# Nanobody variants against Psychromonas FlgN

The target is the flagellar protein FlgN from Psychromonas, and the sequence used may cover only one domain of it. The nanobody sits on a largely helical surface that mixes leucines and alanines with polar and charged side chains. All structures and binding outcomes described here come from computation, not measurement.

Target sequence: MLALQLQQQLKNLNELQASLEEEKRCLTEKDFSAFNDILFNKQKLLQNIANTDKQISTEKNLTIISKDDQLSQAKESLENQLRDCQKLNAINGRLVELNMKSNKHLMQLMTQATGKNSVTYNQKGLLKGGQLLGKNIQA

Starting nanobody: EVQLVESGGGLVQPGRSLTLSCAASGFTSRIGIMGWYRQAPGKQRELVAAIDKNVILYADSVKGRFTISRDNAKNSIYLQMNSLRPEDTALYYCAAWLAGFRGTEYWGQGTQVTVSS

Predicted complex (target, then binder):
């Protein structure tokens, strides 16, 4: 059901934005007690977002969305929310860089959390250049 | 904590209308998405309608007959159900998702809607 999948993706992106805001708070306040949990949950959210996008972004579904005003508005909201998450993640990446030289514990956490299967900070943001709902969304 | 209280269910004849209400109370400042779901006997719970800011989504089976609305001042959502059919018979649940670090969902107890002659 396409409406349910769109609603689930709205939930996923709301959760990602909240996770990124908590990450920013931790970096700003230098409170790293739950930081590993935050990064782990971020990884799970990104997996859920990618899986849900595969279900939404079929050629059939994108055609249905383009012909329905309410579904198109939901798609636009998802795209806007993703861009907001990408901007916030870029800010967080910069805050990590600024803190890592003076904080060996954070450096160790980031090395462990950003291993082979972890989402990493990159110069283009959290969700590098991916498609959402058939559109390229770049940081 | 958030509590959700549904009201407005009942027994109605086919073709008639009914309005469901759901009031949220407690720690409501972070509620994002709210919605209506229903579960008929022997079926899975299904989305009826959802609302988040300026986004509204309807299941295909109710599009054009049902209208969801939201009153943020009262932390409430409503479901106006027109042209009711026997297949709309179900237990109707209100749900809310808090915009939060780990996303917390809350469900009401449900209100029964029965459409029968």
């Amino acid at each position: 059901m396409l409406a349910l999948q769109l609603q689930q993706q709205l939930k996923n992106l709301n959760e990602l934005q909240a996770s990124l805001e908590e990450e920013k708070r931790c970096l700003t306040e230098k409170d790293f007690s739950a930081f590993n949990d935050i990064l782990f949950n971020k990884q799970k959210l990104l997996q859920n977002i990618a899986n849900t996008d595969k279900q939404i972004s079929t050629e059939k579904n994108l055609t249905i969305i383009s012909k329905d005003d309410q579904l198109s508005q939901a798609k636009e909201s998802l795209e806007n929310q993703l861009r907001d998450c990408q901007k916030l993640n870029a800010i967080n990446g910069r805050l990590v860089e600024l803190n890592m030289k003076s904080n060996k514990h954070l450096m160790q956490l980031m090395t462990q959390a950003t291993g082979k299967n972890s989402v990493t900070y990159n110069q283009k943001g959290l969700l590098k250049g991916g498609q959402l709902l058939g559109k390229n969304i770049q940081a | 904590e958030v509590q959700l209280v549904e009201s407005g269910g009942g027994l109605v004849q086919p073709g008639r209308s009914l309005t469901l209400s759901c009031a949220a109370s407690g720690f409501t400042s972070r509620i994002g998405i709210m919605g209506w779901y229903r579960q008929a006997p022997g079926k899975q719970r299904e989305l009826v309608a959802a609302i988040d800011k300026n986004v509204i989504l309807y299941a295909d089976s109710v599009k054009g007959r049902f209208t969801i609305s939201r009153d943020n001042a009262k932390n409430s959502i409503y479901l106006q159900m027109n042209s009711l059919r026997p297949e709309d018979t179900a237990l109707y649940y209100c749900a809310a998702w808090l915009a939060g670090f780990r996303g917390t969902e809350y469900w009401g107890q449900g209100t029964q809607v029965t459409v029968s002659s």

Residues are numbered sequentially along each chain, not by an antibody scheme. In the starting model, binder I33 in CDR1 lies against target L10 and K11. CDR2 spans target L6, Q7, N14, Q70, Q73 and A74, while CDR3 reaches target K11, S19 and I38. The framework also takes part: binder Y37 hydrogen-bonds to target Q7, binder L47 covers target A3 and L4, and binder K63 forms a salt bridge with target D68.

Each trial mutates the incumbent, the best design so far, and is compared with it.

## Trial 1: G100H/F101P

G100H/F101P is predicted to be helpful, and the variant becomes the incumbent. In CDR3, binder F101 lies against target S19 and I38, whereas P101 rests on A18 and S19 and makes a backbone hydrogen bond to target N41. Binder position 100 only grazes target E15 and A18 with either residue. Proline may hold the loop in a shape that fits the helix, although this trial cannot separate the two mutations.

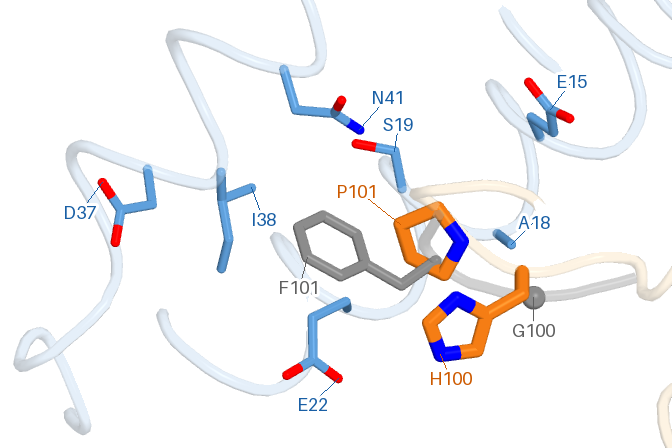
G100H/F101P near target A18, S19, I38 and N41, with old side chains in gray, new ones in orange and target residues in blue. Dashes in these pictures mark polar contacts in a single prediction; the description keeps to bonds found in a majority of the models.

## Trial 2: I33A

With I33A, predicted affinity falls sharply, and the incumbent stays. Binder I33 in CDR1 touches target Q7, L10 and K11, while alanine keeps no consistent contact. The branched side chain probably fills the space between the leucine and the nonpolar parts of its neighbors, which a methyl group is too short to do.

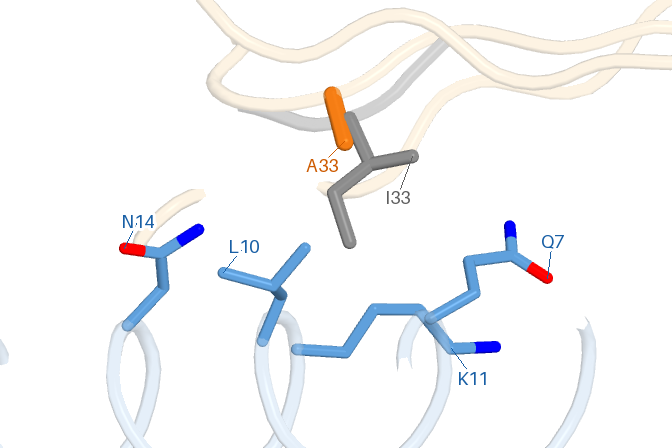
I33A beside target Q7, L10, K11 and N14.

## Trial 3: L57N/Y58H

The L57N/Y58H variant is much less likely to bind, by the model, and is set aside. In the incumbent's CDR2, L57 lies against target L6 and Q7, and Y58 against target Q70. The variant cannot be placed reliably on the target, so its contacts are unknown. Loss of nonpolar surface at two adjacent positions is a possible cause, but neither mutation can be singled out.

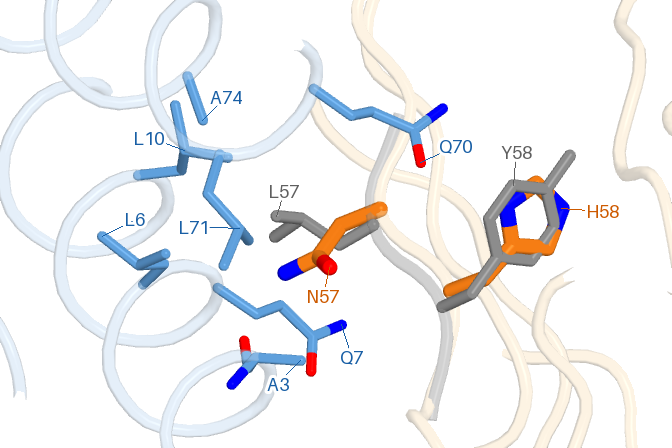
L57N/Y58H, with the variant laid onto the earlier design's pose, near target L6, Q7 and Q70.

## Trial 4: W97T

Computed binding goes down with W97T, so tryptophan is kept. Binder position 97, in CDR3, contacts target K11 both before and after the mutation. The presence of that contact therefore does not explain the result. A broad indole ring plausibly covers the lysine's hydrocarbon stem better than threonine does, and it may also attract the charged tip.

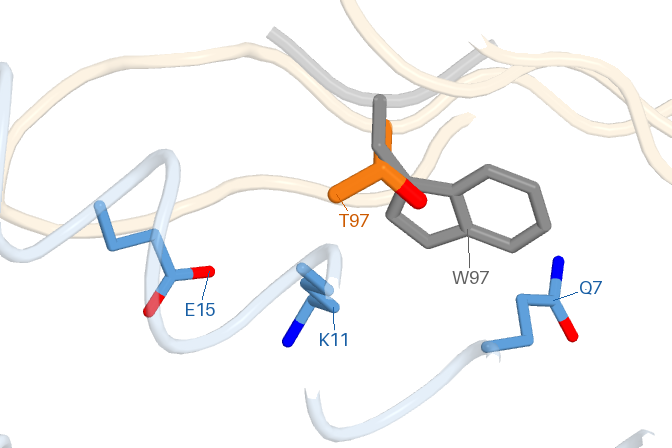
W97T beside target Q7, K11 and E15.

## Trial 5: W97L/H100Y

W97L/H100Y is predicted to be very damaging and is not retained. Binder L97 only brushes target Q7 and K11, where tryptophan lay against K11, and Y100 is as peripheral as histidine was. Binder A99 gains contact with target N14, but P101 loses its seat on target A18 and S19. This suggests a wider shift of CDR3, to which either mutation could contribute.

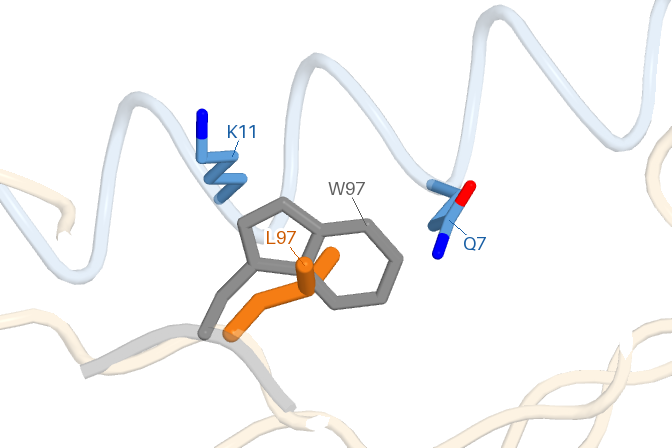
W97L beside target Q7 and K11.

## Trial 6: W97K/G103S

With W97K/G103S, predicted affinity falls, leaving the incumbent in place. Binder K97 still meets target K11, and position 103 remains at the fringe of target E15. Binder L47 gains contact with target Q7, and binder R102 gains a backbone hydrogen bond to E15. These additions may be outweighed by replacing an aromatic ring with a positive charge beside a lysine, although the serine's share is unresolved.

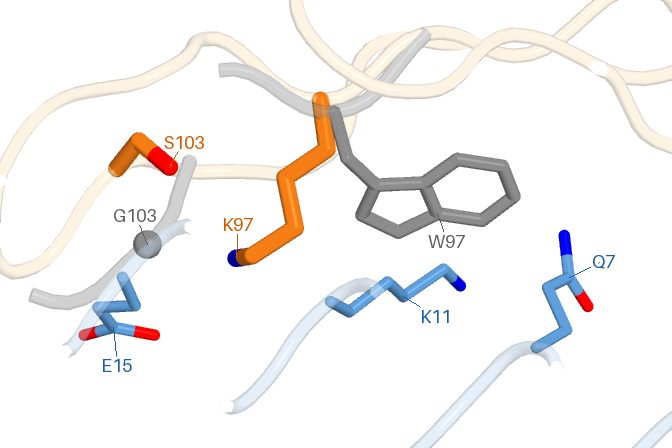
W97K/G103S near target Q7, K11 and E15.

## Trial 7: V55I/P101I

V55I/P101I is predicted to be harmful, and neither mutation is kept. Binder I55 in CDR2 retains valine's contacts with target L10 and A74 and adds S77. Binder I101 keeps target S19 and the backbone hydrogen bond to N41, trading A18 for packing against E22 and N41. These broader contacts do not account for the decline; crowding at position 55 or a looser CDR3 might.

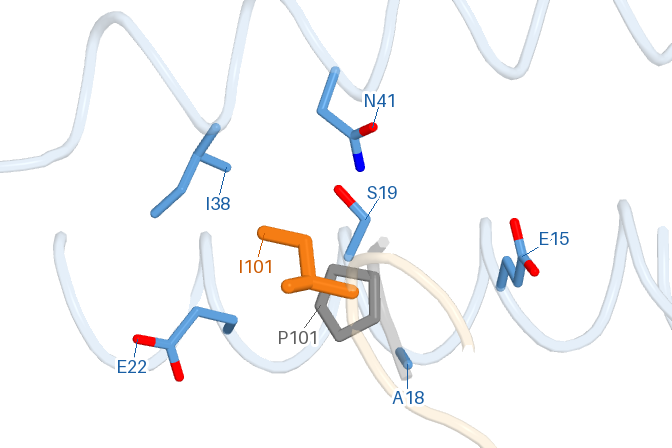
P101I near target A18, S19, E22 and N41.

## Trial 8: W97S/P101G

Computed binding goes down steeply with W97S/P101G, and the incumbent stands. Binder S97 still touches target K11, but G101 gives up A18, S19 and the hydrogen bond to N41, and merely skims E15. Binder H100 now meets target A18, and binder G103 makes a backbone hydrogen bond to E15. The pair probably costs CDR3 both aromatic surface and backbone restraint.

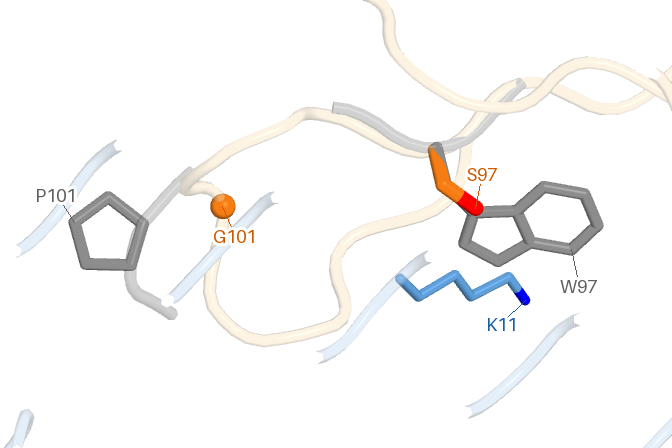
W97S/P101G, with the old binder laid onto the new pose and target K11 drawn.

## Trial 9: P101S

P101S makes the nanobody less likely to bind, by the model, so proline stays. Binder S101 has only glancing contact with target E15 and A18. The close fit against A18 and S19 is gone, as is the hydrogen bond to N41. This single mutation ties the loss to position 101, where a small, polar, more flexible residue seems unable to keep the loop against the helix.

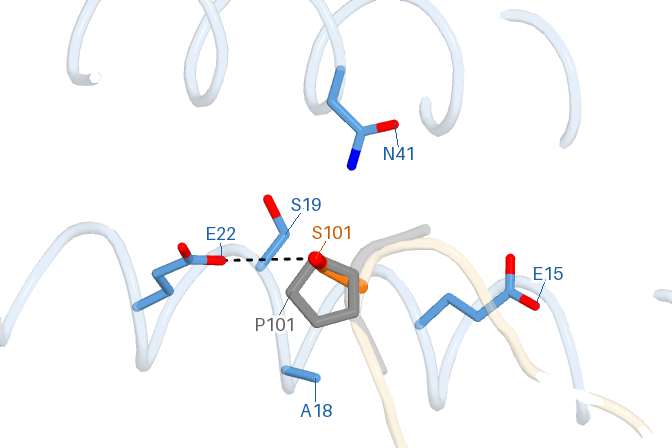
P101S near target E15, A18, S19 and N41.

## Trial 10: Y58F/A99R

Y58F/A99R is predicted to be advantageous, and both mutations pass into the incumbent. Binder F58 lies against target Q70 as tyrosine did, so that contact does not need the hydroxyl. In CDR3, A99 scarcely reaches target N14 and A18, whereas R99 settles against N14. The longer reach of arginine is a plausible source of the gain, but neither mutation is tested alone.

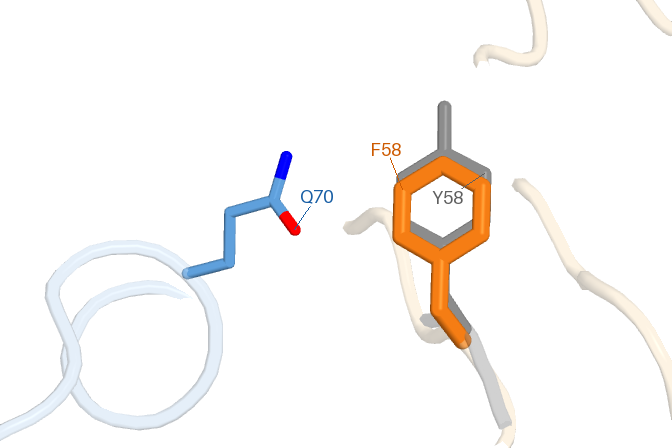
Y58F beside target Q70.

## Trial 11: P101L/R102G

With P101L/R102G, predicted affinity falls by a wide margin, and the variant is dropped. Binder L101 keeps target S19 but loses A18 and the hydrogen bond to N41. Binder R102 lay against target N41, close to the like charge of target K44, while G102 only grazes E15. Binder V55 also loses target L10. Any relief of charge repulsion appears too small to offset the lost packing and added loop flexibility.

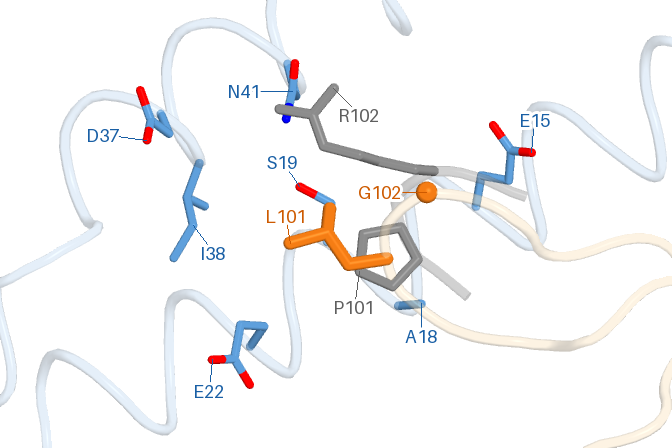
P101L/R102G near target E15, A18, S19 and N41.

## Trial 12: H100T

Computed binding goes up with H100T, which is carried forward. Both residues at binder position 100 make only marginal contact with target E15 and A18, so the contacts do not explain the gain. A compact, β-branched threonine may favor a suitable loop shape between binder R99 and P101.

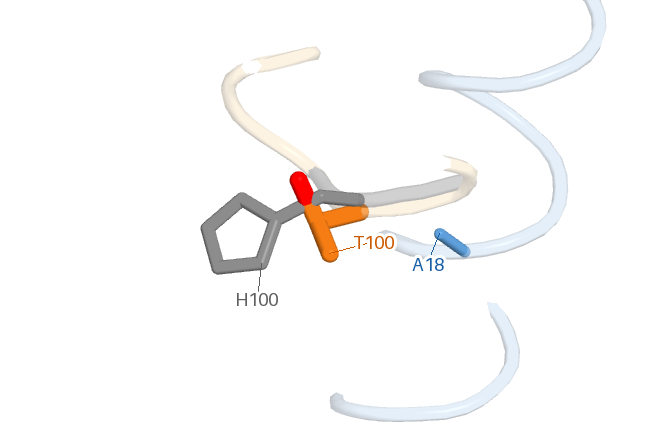
H100T beside target A18.

## Trial 13: V55H/F58M

V55H/F58M is predicted to be strongly harmful, and the incumbent is unchanged. Binder H55 keeps valine's contacts with target L10 and A74, but M58 hardly reaches target Q70. Nearby, binder D52 loses both its contact with target L10 and its hydrogen bond to N14. A larger, polar ring on a nonpolar patch may displace CDR2, and losing the aromatic ring at position 58 may also matter.

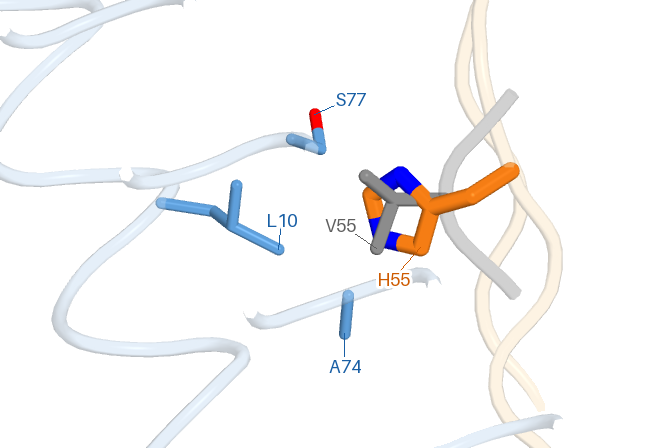
V55H beside target L10, A74 and S77.

## Trial 14: D52W/L57N

D52W/L57N is predicted to be tolerated, with no clear change, so the incumbent is retained. Binder W52 preserves aspartate's contact with target L10 and a hydrogen bond to N14, and it also packs against L13, N14 and Q81. Binder N57 replaces leucine's packing against target L6 and Q7 with hydrogen bonds to Q7 and the backbone of A3.

Elsewhere, binder I33 gains target N14, binder K53 hydrogen-bonds to target Q17, and binder L47 trades target L4 for Q7. Binder Y37 and A50 both lose their hold on Q7. Gains and losses appear to cancel. L57N also occurs in trial 3, so its effect seems to depend on the accompanying changes.

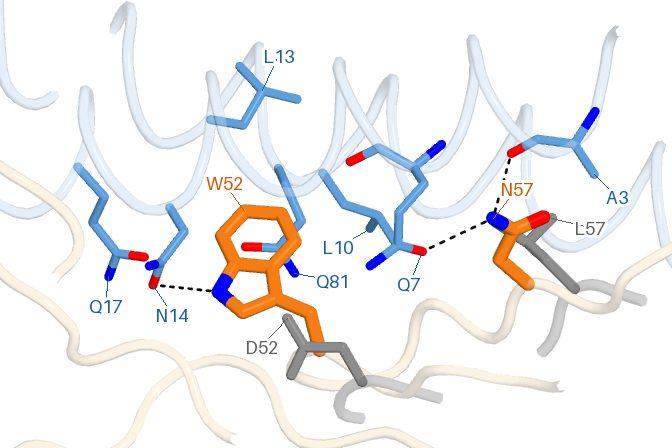
D52W/L57N near target A3, Q7, L10, L13, N14 and Q81.

## Trial 15: P101F

P101F, a return to the starting residue, lowers predicted affinity and is not adopted. Binder F101 covers target A18, S19, E22 and N41, but the backbone hydrogen bond to N41 disappears. Wider coverage seems to count for less here than the backbone geometry that proline imposes. The result supports a contribution from F101P in trial 1.

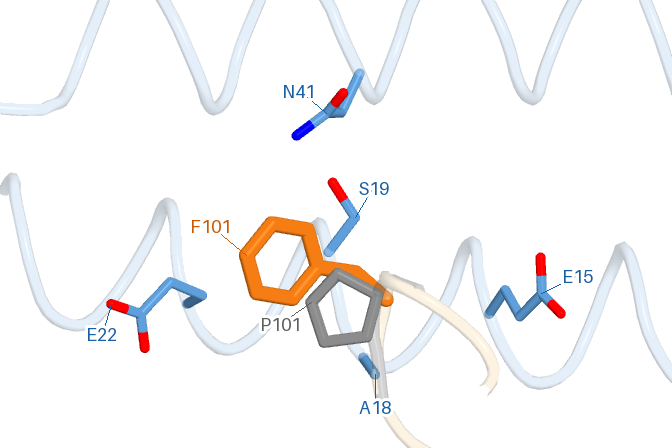
P101F near target A18, S19, E22 and N41.

## Trial 16: R30K/T100L

The R30K/T100L variant is less likely to bind, by the model, and does not replace the incumbent. Binder R30 in CDR1 brushes target A18, while K30 has no persistent contact. Binder L100, like threonine, stays at the edge of target E15 and A18, and binder R102 gains contact with target N41. These small differences neither explain the decline nor show which mutation causes it.

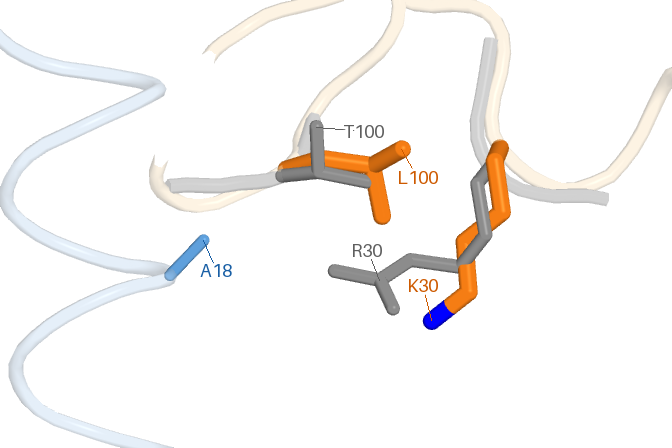
R30K/T100L near target A18.

## Trial 17: P101D

P101D is predicted to be damaging, and the incumbent keeps its proline. Binder D101 retains target S19 but loses A18 and the hydrogen bond to N41, and binder R99 no longer rests against target N14. As with other replacements at this position, a less restrained loop is a plausible cause. A negative charge near target E15 and E22 may add to the cost.

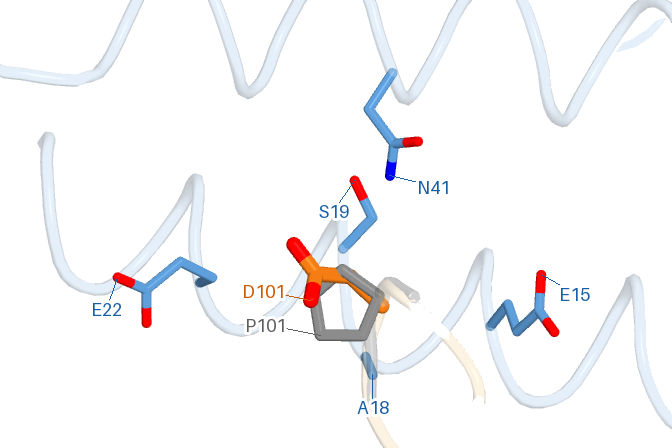
P101D near target E15, A18, S19, E22 and N41.

## The final design and what the predictions favor

The best design overall is the one from trial 12, which differs from the start by Y58F/A99R/G100T/F101P. Its predicted binding is far better than that of the starting nanobody, and its interface is modelled with confidence.

Final nanobody: EVQLVESGGGLVQPGRSLTLSCAASGFTSRIGIMGWYRQAPGKQRELVAAIDKNVILFADSVKGRFTISRDNAKNSIYLQMNSLRPEDTALYYCAAWLRTPRGTEYWGQGTQVTVSS

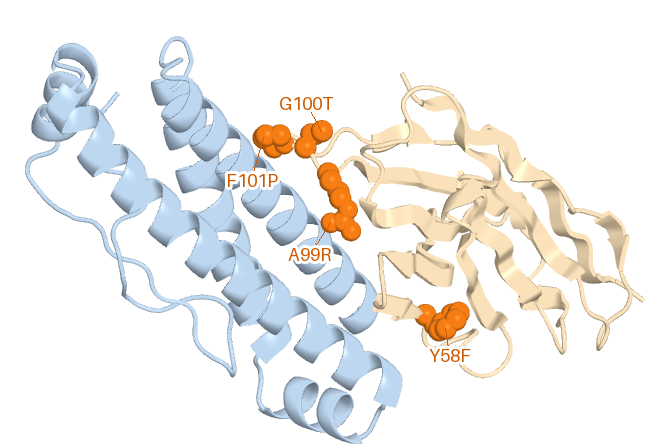
The whole final complex, with the target in pale blue, the binder in pale orange and the side chains that differ from the start as orange spheres.

The predictions favor a binder that covers the helical stretch around target Q7, L10 and K11 with substantial nonpolar side chains. Single mutations support a branched aliphatic residue at binder position 33 and a large aromatic one at 97. Further along, they support proline at 101, seated on target A18 and S19 with a backbone hydrogen bond to N41, and threonine over histidine at 100.

Evidence from paired mutations is less direct, but it is consistent with a compact valine at binder position 55 against target L10 and A74, an aromatic ring at 58 against Q70, and arginine at 99 against N14. Polar contacts complete the modelled interface: binder Y37 bonds to target Q7, binder D52 and R99 to N14, binder N54 to S77, and binder K63 to D68. Binder positions 52 and 57 allow some freedom, accepting tryptophan and asparagine together.

The predictions argue against shortening binder I33, replacing W97 with a smaller or positively charged residue, or exchanging P101 for either a flexible or a bulky one. Both pairs that remove the six-membered ring at position 58 also fare poorly. Extra contacts alone do not ensure better computed binding to this target, particularly when they come at the cost of the proline in CDR3.